# Reshaping a nanobody interface against a DNA methylase

The starting design was a 121-residue nanobody modelled against a DNA methylase from Alphaproteobacteria, lying across the target's last helix and the neighbouring strands.

Target sequence: MHPVRRQISPHAARLRRERTEAEDRFWQAARNRQIDGFKFRFQHSLGPYVADFACLEAMLIVEIDGGQHTETGDARRTAFLEGRGFCVLRFWNNDVLSNLDGVVAVVRGALRDG

Starting nanobody: QVQLVESGGGLVQAGGSLRLSCAASGRDFSSYIMGWFRQAPGKEREFVAVVTAKKGSTDYAHSVKGRFTISRDNAKNTVYLQMNSLKPEDTAVYYCAVLGYGFINENSGYWGQGTQVTVSS

Backbone model:
Amino acid sequence: MHPVRRQISPHAARLRRERTEAEDRFWQAARNRQIDGFKFRFQHSLGPYVADFACLEAMLIVEIDGGQHTETGDARRTAFLEGRGFCVLRFWNNDVLSNLDGVVAVVRGALRDG
Amino acid sequence: QVQLVESGGGLVQAGGSLRLSCAASGRDFSSYIMGWFRQAPGKEREFVAVVTAKKGSTDYAHSVKGRFTISRDNAKNTVYLQMNSLKPEDTAVYYCAVLGYGFINENSGYWGQGTQVTVSS
Repeated sequence: MHPVRRQISPHAARLRRERTEAEDRFWQAARNRQIDGFKFRFQHSLGPYVADFACLEAMLIVEIDGGQHTETGDARRTAFLEGRGFCVLRFWNNDVLSNLDGVVAVVRGALRDG
Repeated sequence: QVQLVESGGGLVQAGGSLRLSCAASGRDFSSYIMGWFRQAPGKEREFVAVVTAKKGSTDYAHSVKGRFTISRDNAKNTVYLQMNSLKPEDTAVYYCAVLGYGFINENSGYWGQGTQVTVSS
């Protein structure tokens, strides 16, 4: 018998669940050109990375983060994307879950600045 | 990295006005998208206002639109929030934030301690 044990701490499972929900909430607000007519793509590949959300028309990337990222790891990803000409916005899961209207307002501002 | 210091809070009667300031240091302010957030006791942080880097475009939470104005002065490396027609519901600690390009260190949403705004009826 191979024991199947719970491999994910309650903290890690909660954070994964919150990130997935936050991504869905943003996607439902951004899909179908709902934010000022701009097209967002979910899980868009750019070189070695997959951007959570990309608006190619405005060169804007939106990343949703559970607060577990290190400054170093995110810095490499961000430097690559910015080197390609993208503006990168990062939002915490809680910002999206608790204040989606605020997140959309910031994103709209960035789109207009593009 | 970037240090943000908020000031200008205080006690004001409903219908009154306050102007908040956010002094930024550490690097060139002109390339950052900047914003204001607030947090009332027992509540989650909420968005208030944003001002963009290139065009200076602004946007606001629905609850403050028409009453609050965000602005920036790149020469002074400062962002402002003019708050008019204040209501008791505006009572909160107000935080300035860098929302711009690239990664911000792990305390990017809360630079310093914020500034308390209390609106009495």

Residues are numbered sequentially along each chain, without an antibody scheme. The binder's CDR2 loop gathered around target Asp113, while its Ile33, Phe47 and Val50 rested along the same helix. CDR3 reached target Asp74, Glu82, Cys87 and Arg90. All structures and effects described here come from computational prediction, and real binding may differ.

## Lys55→Arg and Gly102→Ser

Binder Lys55 hydrogen-bonded to target Arg112 and Asp113, and the backbone of binder Gly102 to target Glu82. The Lys55→Arg and Gly102→Ser changes decreased predicted affinity, so the starting design remained the current lead. No reliable pose emerged to show which change was responsible.

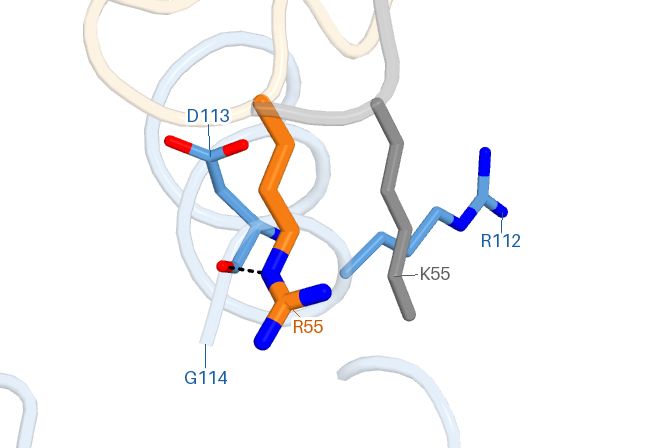
Lys55→Arg beside target Arg112 and Asp113, with the old side chain gray, the new one orange and target residues blue. In every panel, a dashed line is a polar contact in that particular model; the discussion ignores those that don't recur across predictions.

## Ser108→Tyr

Ser108, in CDR3, only grazed target Trp92. With Ser108→Tyr, predicted binding was essentially unaffected, and the change was set aside. The binder shifted and the tyrosine merely brushed target Glu71, apparently trading one marginal contact for another.

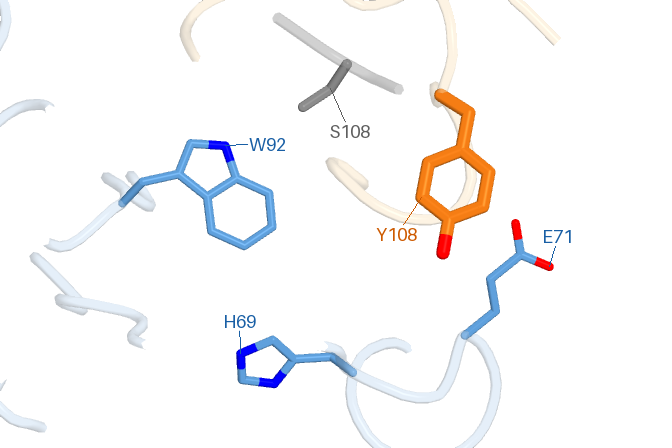
Ser108→Tyr with target His69, Glu71 and Trp92.

## Tyr101→Met and Phe103→Ser

In CDR3, Tyr101 lay against target Cys87, and Phe103 against target Asp74 and Arg90. Introducing Tyr101→Met and Phe103→Ser left computed affinity about the same, and neither was kept. Methionine found no lasting partner, but serine hydrogen-bonded to target Trp92, perhaps offsetting the lost aromatic packing.

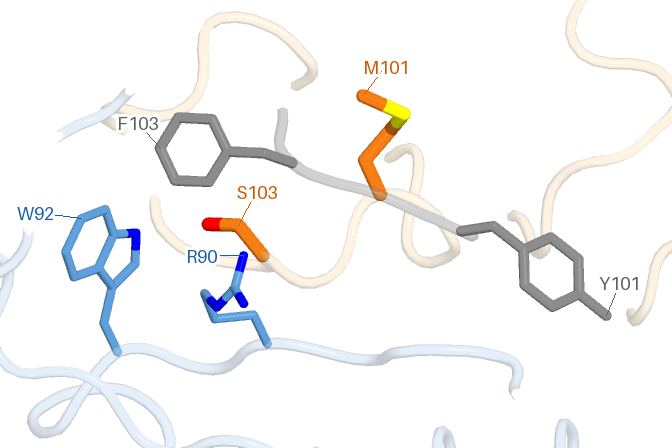
Tyr101→Met and Phe103→Ser with target Arg90 and Trp92.

## Leu99→His and Ser108→Tyr

Leu99, in CDR3, rested on target Val106, while binder Ser108 skimmed target Trp92. According to the model, Leu99→His with Ser108→Tyr likely enhanced binding, and this design became the current lead.

In a shifted pose, histidine touched target Leu89, Phe91 and Val106 and hydrogen-bonded to the Arg90 backbone. Tyrosine bonded to target Asp65 and lay against Arg90 and Trp92. Since tyrosine alone had not helped, histidine, which offers a polar ring where leucine has only hydrocarbon, may have favored a pose that suited both.

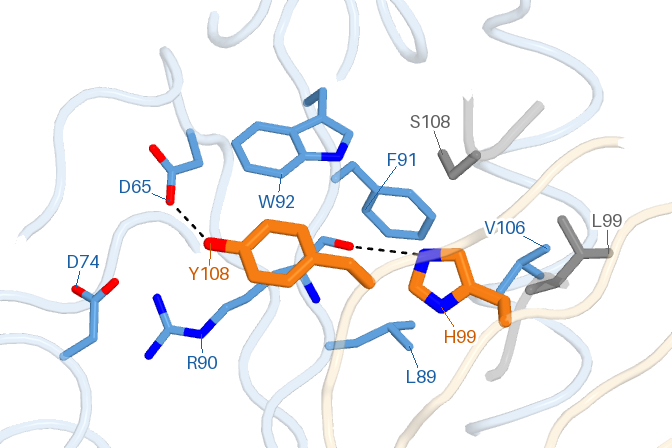
Leu99→His and Ser108→Tyr with target Asp65, Leu89 to Trp92, and Val106.

## Tyr101→Leu and Tyr108→Lys

Binder Tyr101 now touched target Leu89 and Ala110 and bonded to Asp113, while binder Tyr108 engaged target Asp65, Arg90 and Trp92. The Tyr101→Leu and Tyr108→Lys changes lowered expected affinity and were dropped. The pose moved and neither replacement held a contact, suggesting that at least one ring had helped seat CDR3.

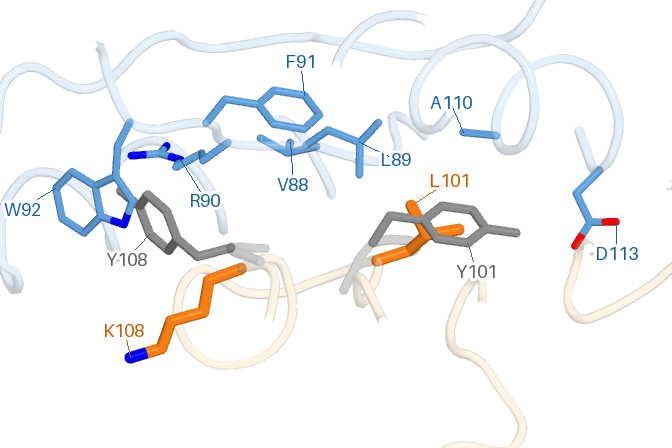
Tyr101→Leu and Tyr108→Lys with target Leu89, Arg90, Trp92, Ala110 and Asp113.

## Thr52→Pro

Thr52, in CDR2, sat against target Gly109 and hydrogen-bonded to Asp113. With Thr52→Pro, predicted binding suffered greatly, and threonine stayed. The complex could not be placed with confidence. Proline lacks a hydroxyl and restricts the backbone, either of which could have disturbed the hold on target Asp113.

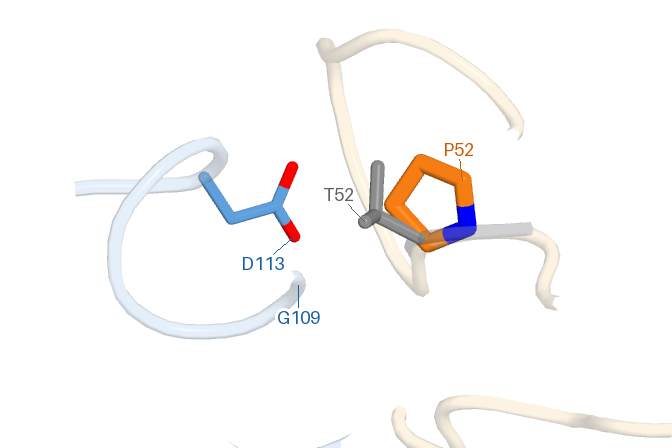
Thr52→Pro with target Gly109 and Asp113.

## Tyr101→Leu and Gly102→Arg

Binder Tyr101 bridged target Leu89, Ala110 and Asp113, while its neighbour Gly102 lightly touched target Glu82, Cys87 and Val88. Introducing Tyr101→Leu and Gly102→Arg decreased modelled affinity, and the current lead stood. Leucine met only target Cys87, and arginine had no stable partner. Binder His99 and Asn107 lost their bonds to the backbone of target Arg90 and Val88, so the loop had probably loosened from the strand.

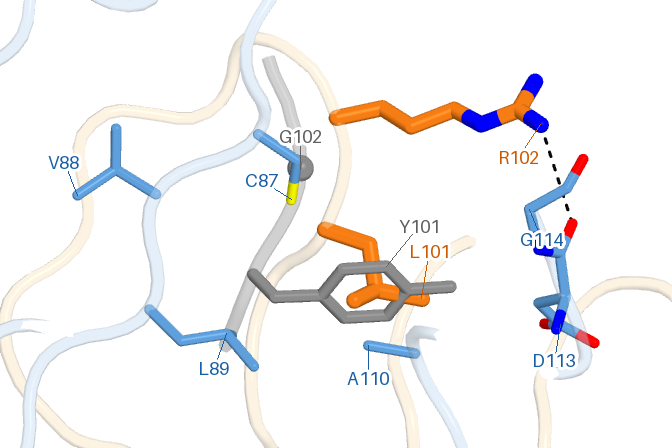
Tyr101→Leu and Gly102→Arg with target Cys87, Leu89, Ala110 and Asp113.

## Ile33→Leu and Asp59→Tyr

Ile33, in CDR1, covered target Val106, Gly109 and Ala110, and Asp59, in CDR2, formed salt bridges with target Arg108 and Arg112. The model indicated that Ile33→Leu with Asp59→Tyr likely diminished binding severely, and both were discarded. No dependable pose remained; lost charge pairing and a poorer fit to the helix were both plausible causes.

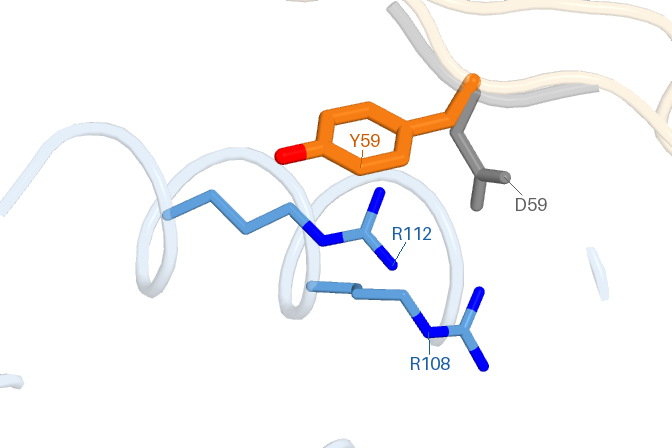
Asp59→Tyr with target Arg108 and Arg112.

## Lys54→Asp and Tyr108→Val

Lys54, in CDR2, held target Asp113 through packing and a backbone hydrogen bond, and binder Tyr108 met target Asp65, Arg90 and Trp92. The Lys54→Asp and Tyr108→Val changes sharply decreased predicted affinity and were not retained. The pose was uncertain. A new carboxylate might have repelled target Asp113, although the effect of valine could not be separated.

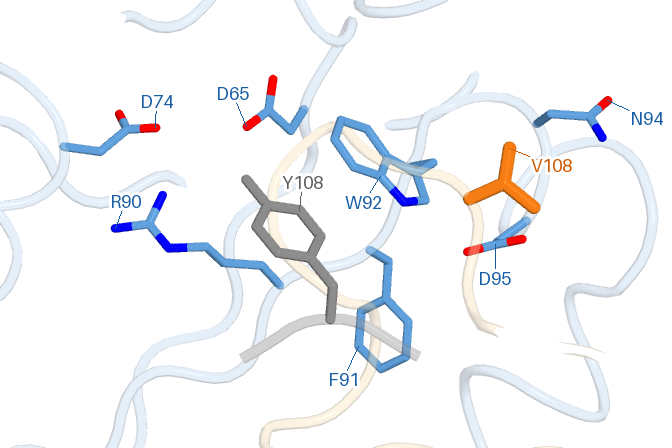
Tyr108→Val with target Asp65, Arg90 and Trp92.

## Asp59→Leu

Binder Asp59 paired with target Arg108 and Arg112. With Asp59→Leu, computed binding suffered, so aspartate stayed. Leucine still touched both arginines but could form no salt bridge, which suggested that charge mattered here beyond filling space.

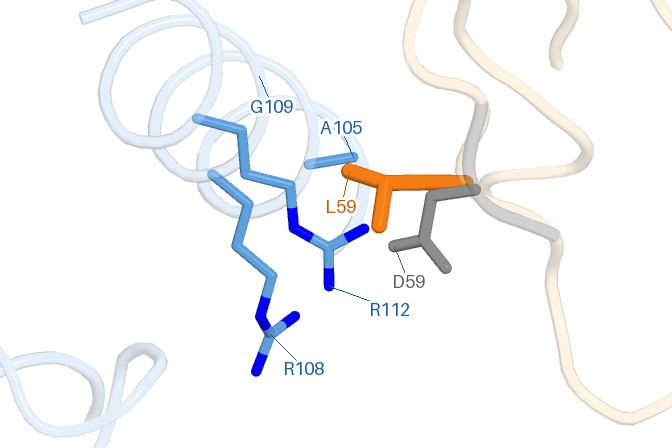
Asp59→Leu with target Ala105, Arg108 and Arg112.

## Ala53→Asn

Ala53, in CDR2, bonded to target Asp113 through its backbone. Introducing Ala53→Asn greatly decreased expected affinity, and the change was dropped. That bond survived, but the binder moved: its Ile33 left target Val106, and its Tyr101 lost target Leu89 and the bond to Asp113. The larger side chain may have been accommodated only by displacing the binder.

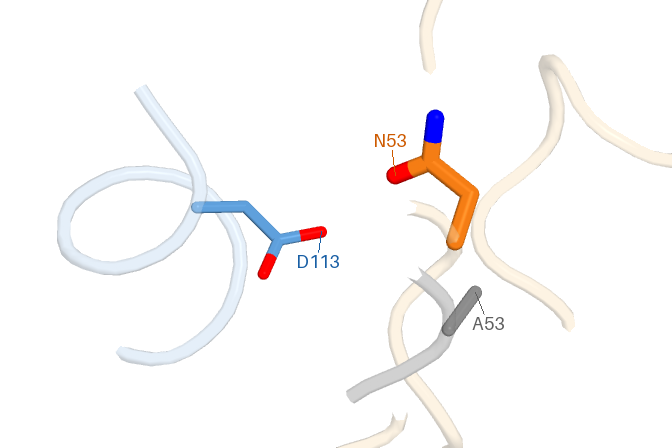
Ala53→Asn with target Asp113.

## Thr52→Ser

Binder Thr52 touched target Gly109 and Asp113, hydrogen-bonding to the latter. By the model's account, Thr52→Ser likely enhanced binding, and the design became the current lead. Serine kept the hydrogen bond and the contact with target Gly109, while binder Ser57 and Thr58 gained contacts with target Arg112. Removing a methyl group while keeping the hydroxyl perhaps let CDR2 settle closer.

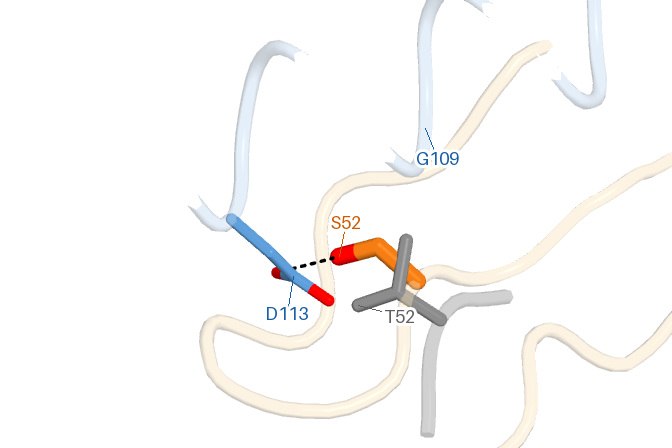
Thr52→Ser with target Gly109 and Asp113.

## Ser52→Asn

Binder Ser52 lay against target Gly109 and bonded to Asp113. The Ser52→Asn change caused a large fall in predicted affinity, so serine stayed. No trustworthy pose was obtained. Asparagine can also donate hydrogen bonds, but its amide was probably too bulky so near the helix.

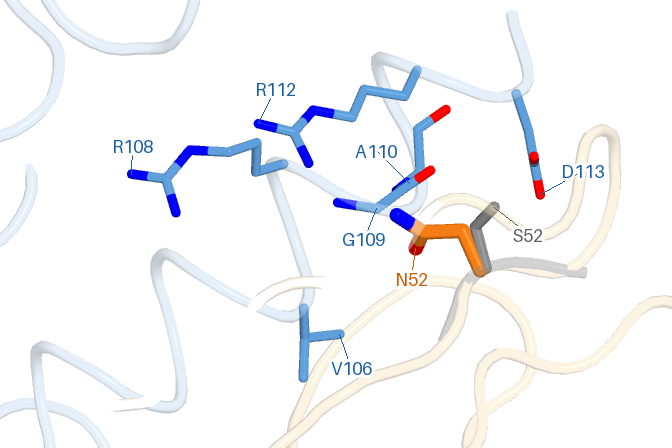
Ser52→Asn with target Gly109, Arg112 and Asp113.

## Ala53→Gly and Tyr108→Ser

Binder Ala53 bonded to target Asp113, and binder Tyr108 contacted target Asp65, Arg90, Phe91 and Trp92. With Ala53→Gly and Tyr108→Ser, modelled binding was little affected, and the current lead stood. Glycine kept the backbone bond and serine bonded to target Asp95, while binder His99 lost contacts with target Leu89 and Arg90. Gains and losses may have cancelled.

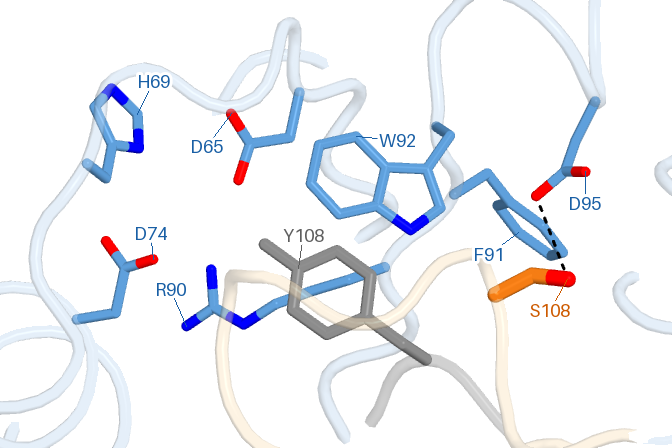
Tyr108→Ser with target Asp65, Arg90, Trp92 and Asp95.

## Tyr108→Lys

Binder Tyr108 bonded to target Asp65 and lay along Arg90 to Trp92. Introducing Tyr108→Lys alone left predicted affinity roughly unchanged, and tyrosine was retained. Lysine rested on target Arg90 and Trp92 and formed a salt bridge with Asp65, apparently replacing both roles of tyrosine. The earlier loss alongside Tyr101→Leu therefore probably arose from the leucine or the combination.

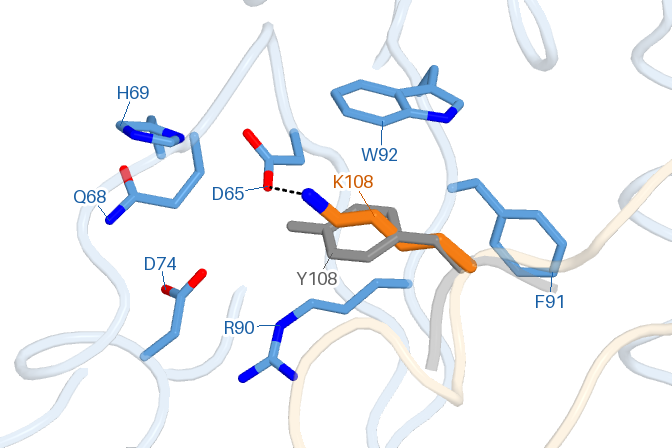
Tyr108→Lys with target Asp65, Arg90 and Trp92.

## Gly109→Pro

The binder's own Gly109, in CDR3, had no consistent contact with the target. The model suggested that Gly109→Pro likely enhanced binding, and this became the current lead. Proline only brushed target Arg90 and Asp95, so contacts did not explain the gain; it may have stiffened the loop in a useful shape.

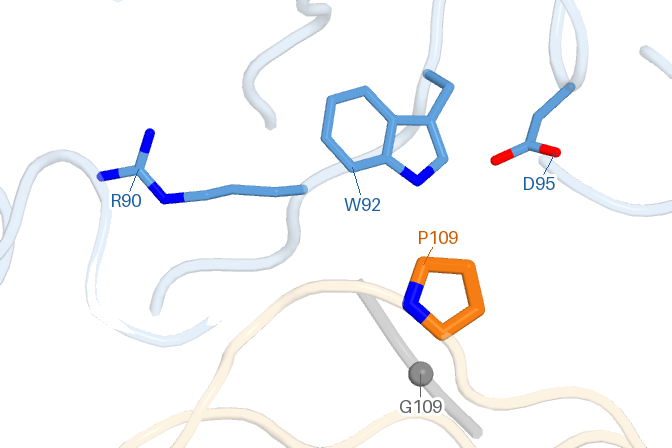
Gly109→Pro with target Arg90, Trp92 and Asp95.

## Ala53→Gly and Asn107→Gly

Binder Ala53 bonded to target Asp113, while Asn107, in CDR3, touched target Val88 and Arg90 and bonded to their backbones. Together, Ala53→Gly and Asn107→Gly increased predicted affinity, and both were kept.

The glycines preserved the backbone bonds to target Asp113 and Arg90. Binder Glu106 gained contacts with target Asp74, Ala75 and Arg90, although binder Asp59, His99 and Phe103 gave up some of theirs. Added backbone freedom may have let CDR3 resettle, but neither change was tested alone.

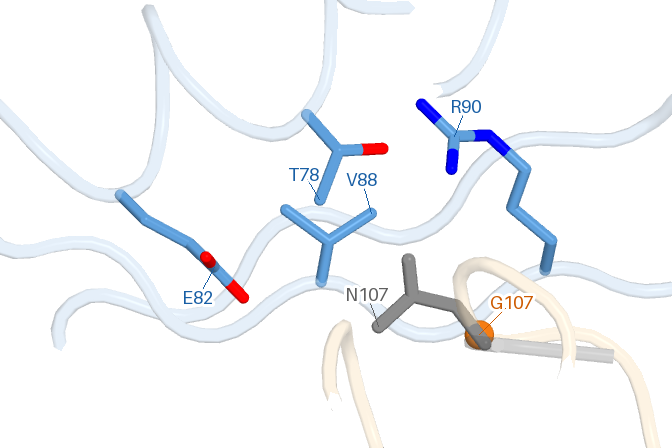
Asn107→Gly with target Thr78, Glu82, Val88 and Arg90.

## The final design and the target's preferences

This last design was the best overall, with predicted binding far better than at the start. It carried Thr52→Ser, Ala53→Gly, Leu99→His, Asn107→Gly, Ser108→Tyr and Gly109→Pro.

Final nanobody: QVQLVESGGGLVQAGGSLRLSCAASGRDFSSYIMGWFRQAPGKEREFVAVVSGKKGSTDYAHSVKGRFTISRDNAKNTVYLQMNSLKPEDTAVYYCAVHGYGFINEGYPYWGQGTQVTVSS

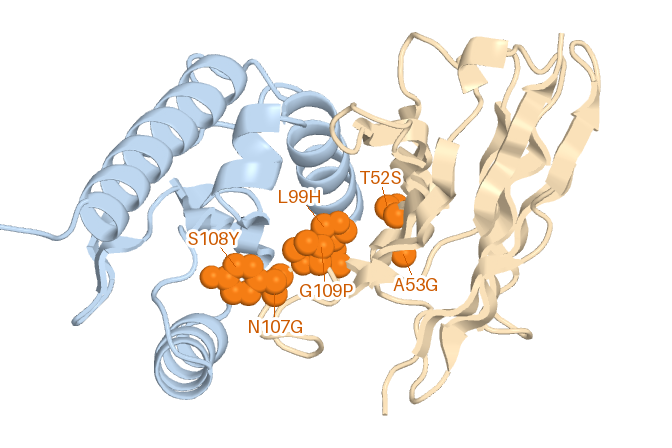
The final complex, with the target pale blue, the binder pale orange and side chains that differ from the start as orange spheres.

Along the target's last helix, the predictions favored a compact CDR2 offering hydrogen bonds to Asp113, with serine at binder position 52 and alanine or glycine at 53. They also favored an acid at 59, facing target Arg108, while binder Ile33, Phe47 and Val50 supplied nonpolar packing.

Along the strands, they favored binder His99 together with a residue at 108 able both to pack and to bond to target Asp65, where lysine served about as well as tyrosine. Tyrosine at 101 linked strand and helix, proline suited 109, and glycine suited 107 in the company of Gly53.

The predictions argued against proline or asparagine at binder position 52, asparagine at 53 and loss of the charge at 59. Leucine at 101 and aspartate at 54 were also disfavored, though less certainly, because each was tried only alongside another change.